The target is the DNA/RNA-binding protein Alba from Candidatus Woesearchaeota (residues unprefixed): MQGNLFVGTKPVMNYVTGLVMQLTTKGATTVTVKARGKFISKAVDIAEVATKRFLQGQAKISDITTNSESFKNADGKDVTVSTITITVSKI

The starting antibody Fv (heavy chain H:, light chain L:, each numbered sequentially) is: VH: QVQLVQSGAEVKKPGASVKVSCKASGYNAFNYDMEWVRQAPRQGLEWMGEIGHNPRNTRLNQKFKDRVTMTRDTSTSTVYMELSSLRSEDTAVYYCARDMLIMPFDYWGQGTLVTVSS VL: DIVMTQTPLSLSVTPGQPASISCRSSQSFDYLDITENIYWYLHKPGQPPQLLIYETKYRYSGVPDRFSGSGSGTDFTLKISRVEAEDVGVYYCMQDTYVPYTFGGGTKVEIK

Predicted starting complex, target first:
């Protein structure tokens, strides 16, 4: 099983717990931690805390990719944001 | 302008394979995942899988795992989905769709009808 | 697999009247208040599906403000405040929190 974790405004530990639960209780072999803009540094924090503090030796960051996405927001304005996808895999 | 243009309709016999193409333009297609979704007659939408911008990150619906292959051709900005060992229940319209982080499936191809009949 | 159950299966609506579509997931993804994102698509006859609502509640560009999305946990709703003729089609919710990504069974909206 594979999962996604989309980073938003909740506390870091909520996402860390969700990531750990997907990899343990839900039985996912990989989870992608996805974020845009200001949440990019938070996504890195989530992945690092989960792999280094809660899942030592059980999971690792196996891939990191970045991208640039363009869309029209709710006001009709064109915006471009940076994105990150961090793949966390069971060892 | 973002466009996804798919190959034309196919008629196949049971046991054959079909390869549907999806040509992308108006954006850098190889920086985004491409999704495949099908709809059988009088049925809902069914996700088949995705080919990642990193091909190592290809994900498949387990229902099709042994029968679906997804590939890409960077020189033509084209993604392919091949479904093998076709059955009559594989008769459907097959769509490609672009995946964006916050707006998944924001652009869809026009669809490709695949008919499997004896 | 996560099952997305839509109700009703069909709606026949007098033009100008409201419509409401429910989507319920088979499992909550709310662990410690983490909200799953769901998306709404409209599939008009002869056209590919089109994105209406992303991240549960935000309208995609060009979508009229008579469409609104809401919900959390396992229970999500799409509302159309005044149904118009161009709103005819089959509406689908979708989740992308777990693979395989799954769509609801669809709700057909018609004008009566």
């Amino acid at each position: 099983m594979q999962g996604n974790l989309f980073v938003g405004t909740k506390p870091v530990m909520n996402y860390v717990t969700g990531l750990v639960m997907q990899l343990t209780t839900k039985g996912a072999t990989t989870v992608t931690v996805k974020a845009r803009g200001k949440f990019i540094s938070k996504a890195v924090d989530i992945a690092e805390v989960a792999t280094k503090r809660f899942l030592q030796g059980q999971a690792k960051i196996s891939d990191i990719t970045t991208n640039s996405e363009s869309f029209k927001n709710a006001d009709g304005k064109d915006v471009t944001v940076s994105t990150i996808t961090i793949t966390v895999s069971k060892i | 302008q973002v466009q996804l243009v798919q190959s034309g309709a196919e008629v196949k016999k049971p046991g054959a394979s079909v390869k549907v193409s999806c040509k992308a333009s108006g954006y850098n297609a190889f920086n985004y995942d491409m999704e495949w979704v099908r709809q059988a007659p009088r049925q809902g939408l069914e996700w088949m899988g995705e080919i990642g911008h990193n091909p190592r990150n290809t994900r498949l619906n387990q229902k099709f795992k042994d029968r679906v292959t997804m590939t890409r051709d960077t020189s033509t900005s084209t993604v392919y989905m091949e479904l093998s060992s076709l059955r009559s229940e594989d008769t459907a319209v097959y769509y490609c769709a672009r995946d964006m982080l916050i707006m998944p499936f924001d652009y869809w191809g026009q669809g490709t009808l695949v008919t499997v009949s004896s | 697999d996560i099952v997305m159950t839509q109700t009703p299966l069909s709606l026949s609506v007098t033009p100008g009247q409201p419509a409401s579509i429910s989507c319920r997931s088979s499992q909550s993804f709310d662990y410690l208040d983490i909200t799953e994102n769901i998306y709404w698509y409209l599939h008009k006859p002869g056209q590919p599906p089109q994105l209406l609502i992303y991240e549960t509640k935000y309208r995609y560009s060009g979508v009229p403000d008579r469409f609104s999305g809401s919900g959390s946990g396992t229970d999500f709703t799409l509302k159309i405040s005044r149904v118009e003729a161009e709103d005819v089609g089959v509406y689908y919710c979708m989740q992308d929190t777990y693979v395989p990504y799954t769509f609801g069974g669809g709700t057909k909206v018609e004008i009566k």

All structures and binding outcomes here are computational predictions, not experimental measurements.

The first trial is L:Tyr98Phe in CDR-L3, where the tyrosine rests against Met1 and Gln22. The swap is predicted to be neutral for binding and is not kept. Phenylalanine holds both contacts, suggesting the hydroxyl is dispensable, although CDR-L1 loses its Met21 contact and Lys10 salt bridge.

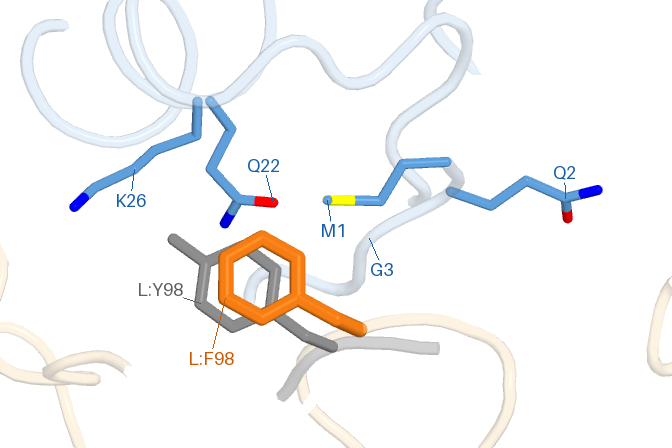
L:Tyr98Phe near Met1 and Gln22, with the old side chain gray, the new one orange and target residues blue. Only one of the repeated predictions is pictured each time, with dashes for its possible hydrogen bonds; the description keeps to bonds found in a majority of the models.

H:Leu101Val shortens a CDR-H3 residue that contacts Lys34, Ala35 and Thr83 and hydrogen-bonds to Glu69 through its backbone. Predicted affinity improves, and this variant becomes the parent sequence for further swaps. Valine gives up only Ala35, while neighboring H:Ile102 gains a backbone hydrogen bond to Glu69 and H:Arg59 leaves Gln2. A β-branched side chain may seat the loop better against the target's strands.

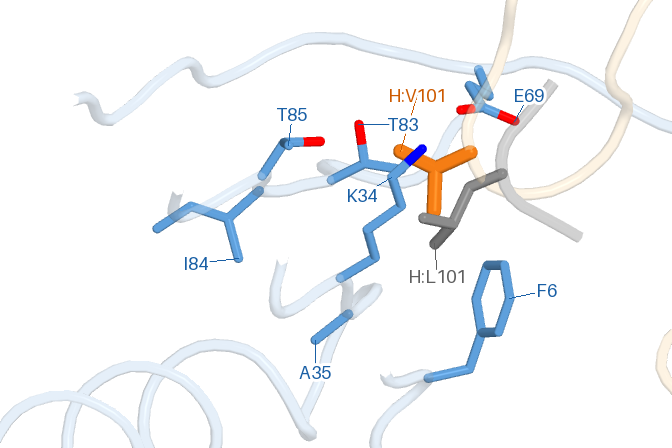
H:Leu101Val beside Lys34, Ala35, Glu69 and Thr83.

H:Asn54Ser alters a CDR-H2 residue that grazes Asp63. With this swap, binding is expected to be poorer, so the parent sequence stays. Serine only brushes Thr65, and although H:Arg56 gains a salt bridge to Asp63, H:Ile102 loses its hold on Glu69. The cost may therefore arise indirectly, in CDR-H3.

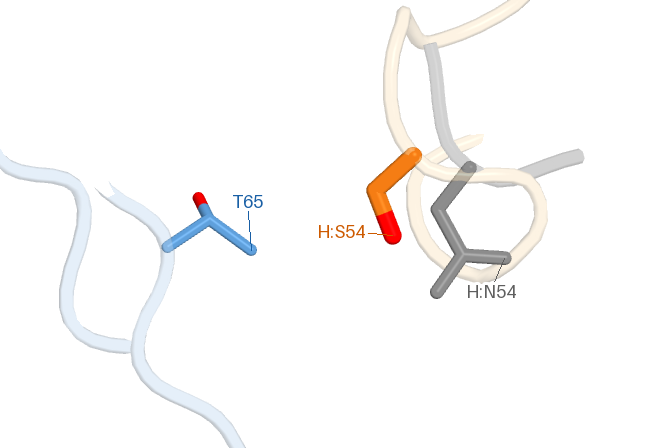
H:Asn54Ser near Thr65, with the old binder overlaid on the new pose.

L:Val99Thr adds a hydroxyl in CDR-L3, where valine lies against Gln2 and pairs with it backbone to backbone. The prediction is better binding, and the swap joins the parent sequence. Threonine keeps those contacts and adds a hydrogen bond to the Gln2 backbone, while H:Arg59 touches Gln2 again. The likely benefit is an extra polar anchor with little change in shape.

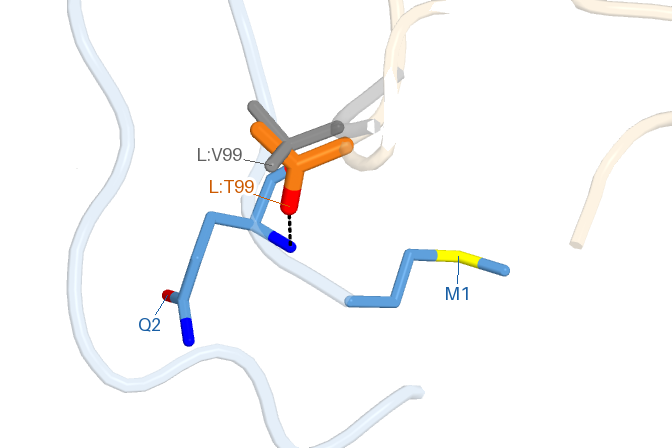
L:Val99Thr beside Met1 and Gln2.

L:Ile34Gln puts an amide where CDR-L1 meets the helix residues Asn14 and Tyr15. The variant is predicted to engage the target about as strongly as the parent sequence and is set aside. Glutamine merely skims Gly8, Lys10 and Tyr15, so the isoleucine's packing seems to contribute little.

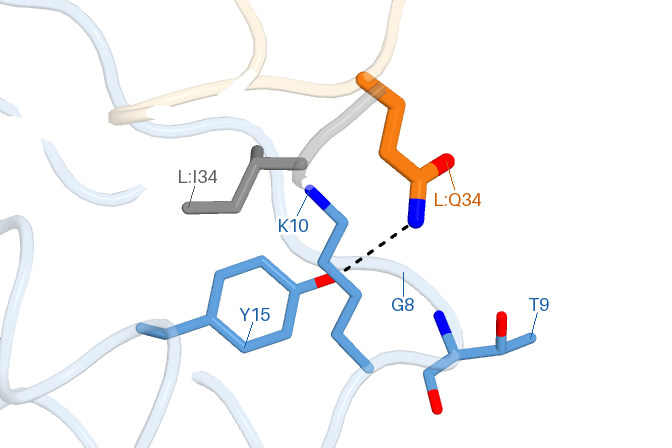
L:Ile34Gln near Gly8, Lys10 and Tyr15, with the old binder overlaid on the new pose.

The next trial combines H:Met100Thr, L:Ile34Val and L:Thr97Leu. In the parent sequence, the methionine touches Glu69, the isoleucine touches Asn14 and Tyr15, and the threonine pairs with the Asn4 backbone. By prediction, this variant probably binds about as strongly, and it is not kept. Packing fades at H:100 and L:34, but leucine preserves the Asn4 bond, presumably because that bond needs only main-chain atoms.

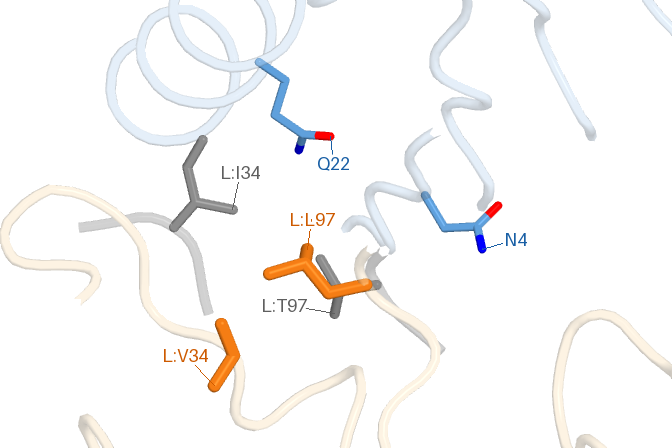
L:Ile34Val and L:Thr97Leu with Asn4 and Gln22, the old binder overlaid on the new pose.

H:Arg59Trp, H:Met100Phe and H:Met103Asp come together. The CDR-H2 arginine lies against Gln2 and hydrogen-bonds to Gly3, Asn4 and Thr30, while the methionines touch Glu69 and Phe71, respectively. The set is a large predicted loss for binding and is dropped. No reliable bound structure emerges. Losing the arginine's bonds or placing a charge beside Phe71 could each hurt, but the trial cannot separate the swaps.

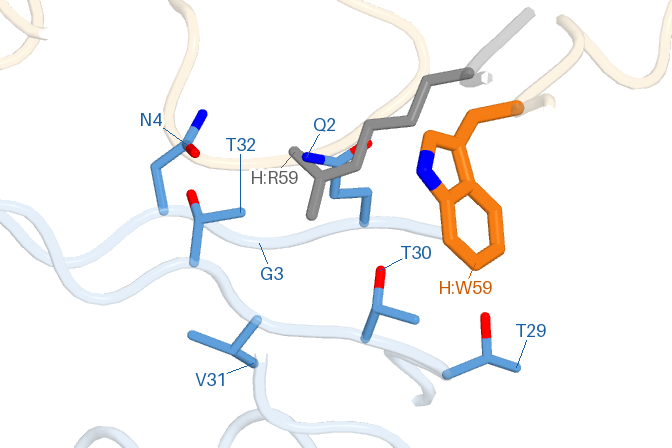
H:Arg59Trp with Gln2, Gly3, Asn4 and Thr30.

L:Leu32Asp introduces a charge where CDR-L1 leans on Thr17. Computed affinity is roughly retained, and the parent sequence stands. Aspartate makes only glancing contact with Lys10 and Asn14, and L:Ile34 leaves Tyr15, suggesting that this stretch of the loop bears little load.

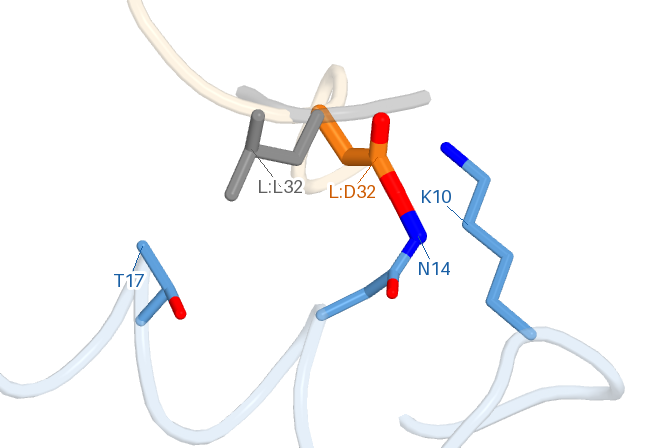
L:Leu32Asp near Lys10, Asn14 and Thr17.

L:Glu55Tyr replaces the CDR-L2 glutamate that forms a salt bridge with Arg36. If this swap is made, binding is predicted to be poorer, so glutamate stays. Tyrosine settles against Phe6, but the aromatic contact apparently cannot repay the lost charge pair.

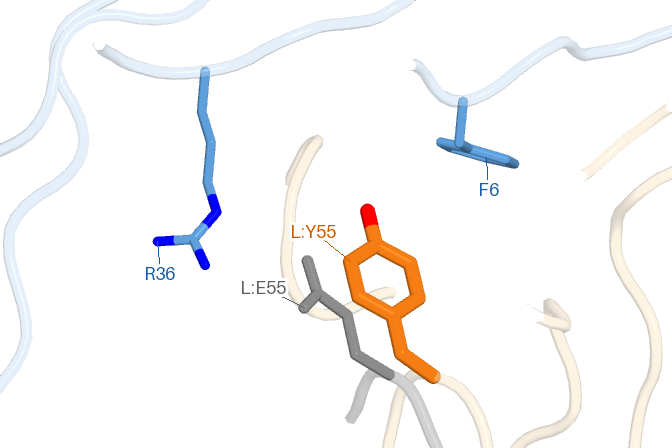
L:Glu55Tyr with Phe6 and Arg36.

Another trial joins H:Met100Gly, L:Tyr98Phe and L:Thr99Val. The methionine touches Glu69, the tyrosine Met1 and Gln22, and the threonine Gln2. The prediction is worse binding, and none is carried forward. Glycine scarcely reaches Glu69, phenylalanine keeps both contacts, and valine forfeits the side-chain bond to the Gln2 backbone. Undoing the earlier threonine gain is a plausible cause, though it is not isolated here.

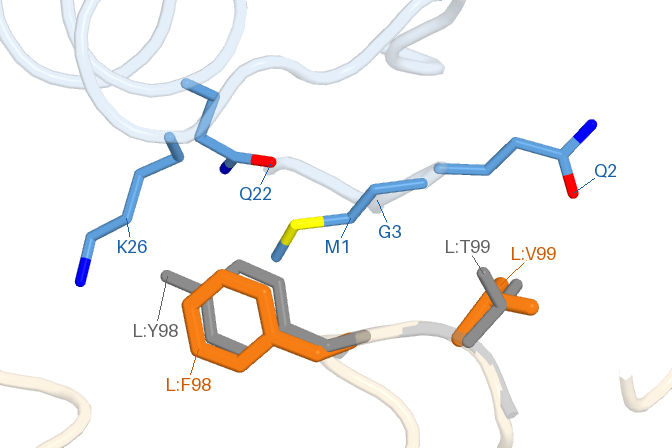
L:Tyr98Phe and L:Thr99Val near Met1, Gln2 and Gln22.

L:Tyr39Met, L:Tyr54Ile and L:Thr99Gln change a CDR-L1 tyrosine grazing Phe6, a framework tyrosine grazing Phe71, and the threonine bonded to Gln2. The variant is predicted to engage the target far less strongly than the parent sequence and is discarded. It cannot be placed on the target with confidence, so contacts offer no explanation. The tyrosines might support loop shape, and glutamine might fit poorly at Gln2.

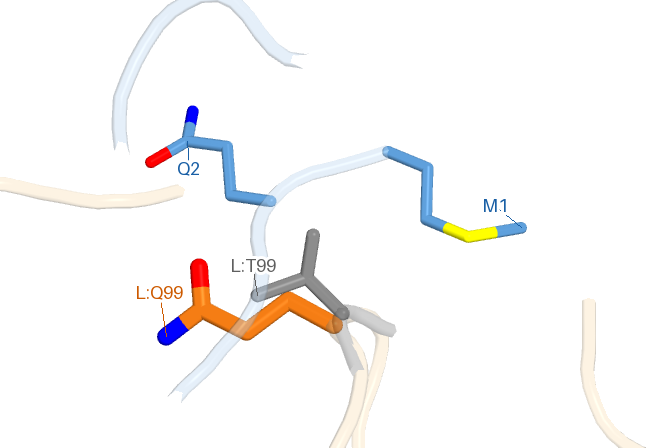
L:Thr99Gln with Met1 and Gln2.

H:Val101Ile enlarges the residue that sits against Lys34 and Thr83 with its backbone bonded to Glu69. As modelled, the variant probably binds about as strongly, and valine remains. Isoleucine adds packing against Phe6 and Glu69 without evident benefit, consistent with β-branching mattering more than size.

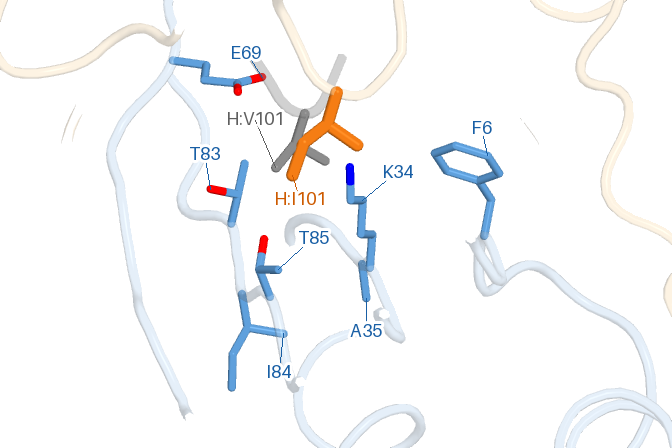
H:Val101Ile among Phe6, Lys34, Glu69 and Thr83.

H:Arg59Gln changes only the arginine that touches Gln2 and bonds to Gly3, Asn4 and Thr30. The swap amounts to a large loss in predicted binding and is rejected. Glutamine touches and hydrogen-bonds to Gln2 but misses the other partners. Arginine's reach and multiple hydrogen-bond donors seem necessary to span them.

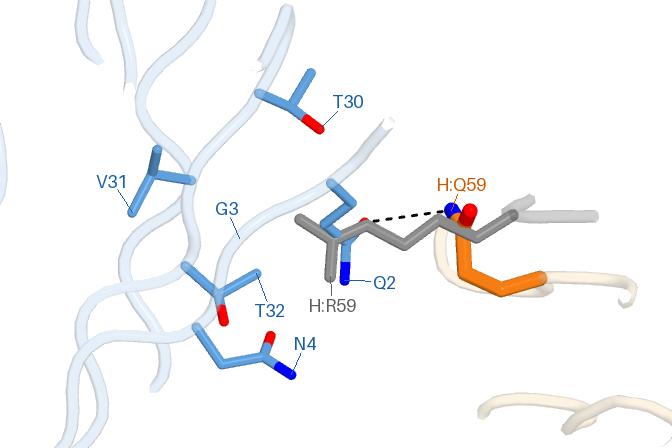
H:Arg59Gln near Gln2, Gly3, Asn4 and Thr30.

H:Met100Gly, L:Asp96Asn and L:Tyr98Leu are tried together. The methionine touches Glu69, the aspartate contacts Phe6 and bonds through its backbone to Asn4, and the tyrosine meets Met1 and Gln22. Computed affinity improves, and all three enter the parent sequence. Asparagine keeps the aspartate's contacts, leucine retains only Met1, and glycine hardly meets Glu69. Meanwhile, L:Thr99 gains another hydrogen bond to Gln2 and L:Leu32 reaches Gly18. Less charge beside Phe6 or less bulk beside Met1 may help CDR-L3 settle, but no single swap can be credited.

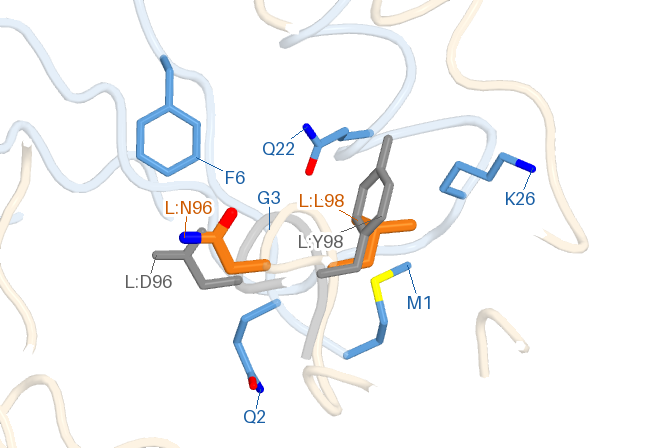
L:Tyr98Leu and L:Asp96Asn with Met1, Gln2, Phe6 and Gln22.

H:Phe30Leu, H:Pro55Lys and L:Glu36Asn fall in CDR-H1, CDR-H2 and CDR-L1. The phenylalanine brushes Asn67, and the others make no lasting target contact. With these swaps, binding is expected to be comparable, and the parent sequence is unchanged. The new residues remain just as peripheral, which probably explains the tolerance.

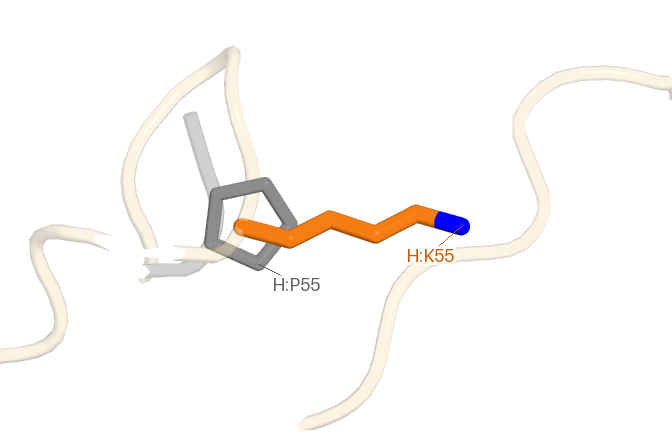
H:Pro55Lys, with no target residue close enough to be drawn.

H:Ile102Gln alters a CDR-H3 residue nestled among Arg36, Glu69, Phe71 and Val81, its backbone bonded to Glu69. The prediction is little difference in binding, so isoleucine stays. Glutamine keeps only Arg36, to which it now hydrogen-bonds. L:Glu55 loses its salt bridge to Arg36 while L:Glu36 gains one to Lys10, so gains and losses may cancel.

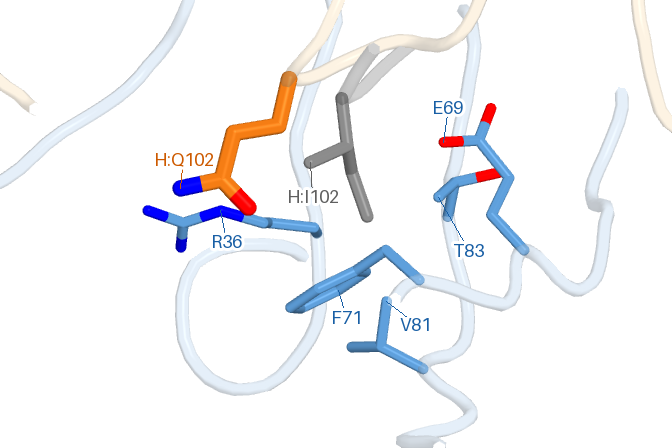
H:Ile102Gln among Arg36, Glu69, Phe71 and Val81.

H:Ile102Lys places a positive charge in that same site between Arg36, Glu69, Phe71 and Val81. The variant is predicted to engage the target far less strongly than the parent sequence and is not adopted. Its placement is too uncertain to assign contacts. Since neutral glutamine is tolerated, repulsion from Arg36 or burial of a charge is a likelier cause than polarity alone.

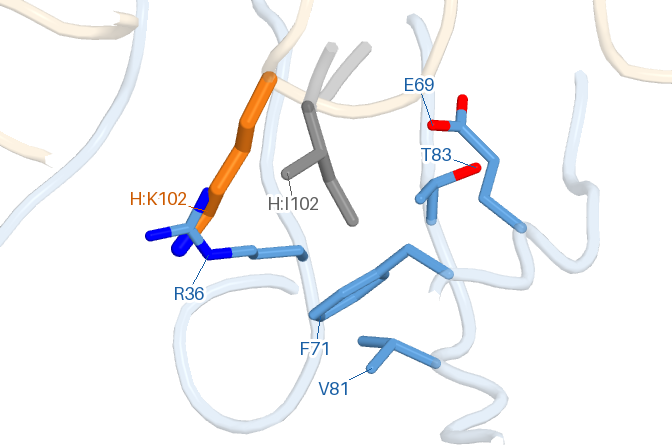
H:Ile102Lys overlaid on the earlier design's pose, with Arg36, Glu69, Phe71 and Val81.

The best design carries H:Met100Gly, H:Leu101Val, L:Asp96Asn, L:Tyr98Leu and L:Val99Thr. It is predicted to bind far better than the start, with a confidently modelled interface. Its sequence is: VH: QVQLVQSGAEVKKPGASVKVSCKASGYNAFNYDMEWVRQAPRQGLEWMGEIGHNPRNTRLNQKFKDRVTMTRDTSTSTVYMELSSLRSEDTAVYYCARDGVIMPFDYWGQGTLVTVSS VL: DIVMTQTPLSLSVTPGQPASISCRSSQSFDYLDITENIYWYLHKPGQPPQLLIYETKYRYSGVPDRFSGSGSGTDFTLKISRVEAEDVGVYYCMQNTLTPYTFGGGTKVEIK

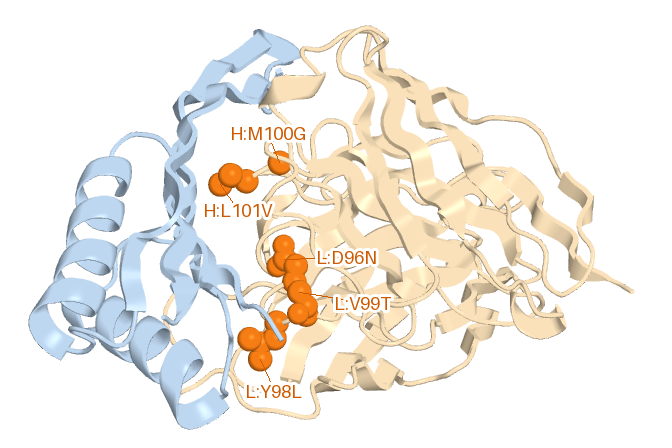
The whole final complex, with the target pale blue, the binder pale orange and side chains that differ from the start as orange spheres.

The predictions favor a binder that grips both Alba's N-terminal residues and its neighboring strands. At the N-terminus, they favor arginine at H:59 to reach Gly3 and Asn4, CDR-L3 backbone pairing with Gln2 and Asn4, and threonine at L:99 for added hydrogen bonding. On the strands, they favor a β-branched hydrophobic residue at H:101, an uncharged one at H:102, glutamate at L:55 opposite Arg36, and asparagine at H:54, which bonds to Asp63 in the final model. H:Gly100, L:Asn96 and L:Leu98 are supported only as a set, while L:32 and L:34 tolerate the swaps tried.

The predictions argue against shortening H:Arg59 or H:Asn54, trading L:Glu55 for an aromatic ring, or placing lysine beside Arg36. Replacing H:Met103, L:Tyr39 or L:Tyr54 also warrants caution, though that evidence comes only from combined swaps.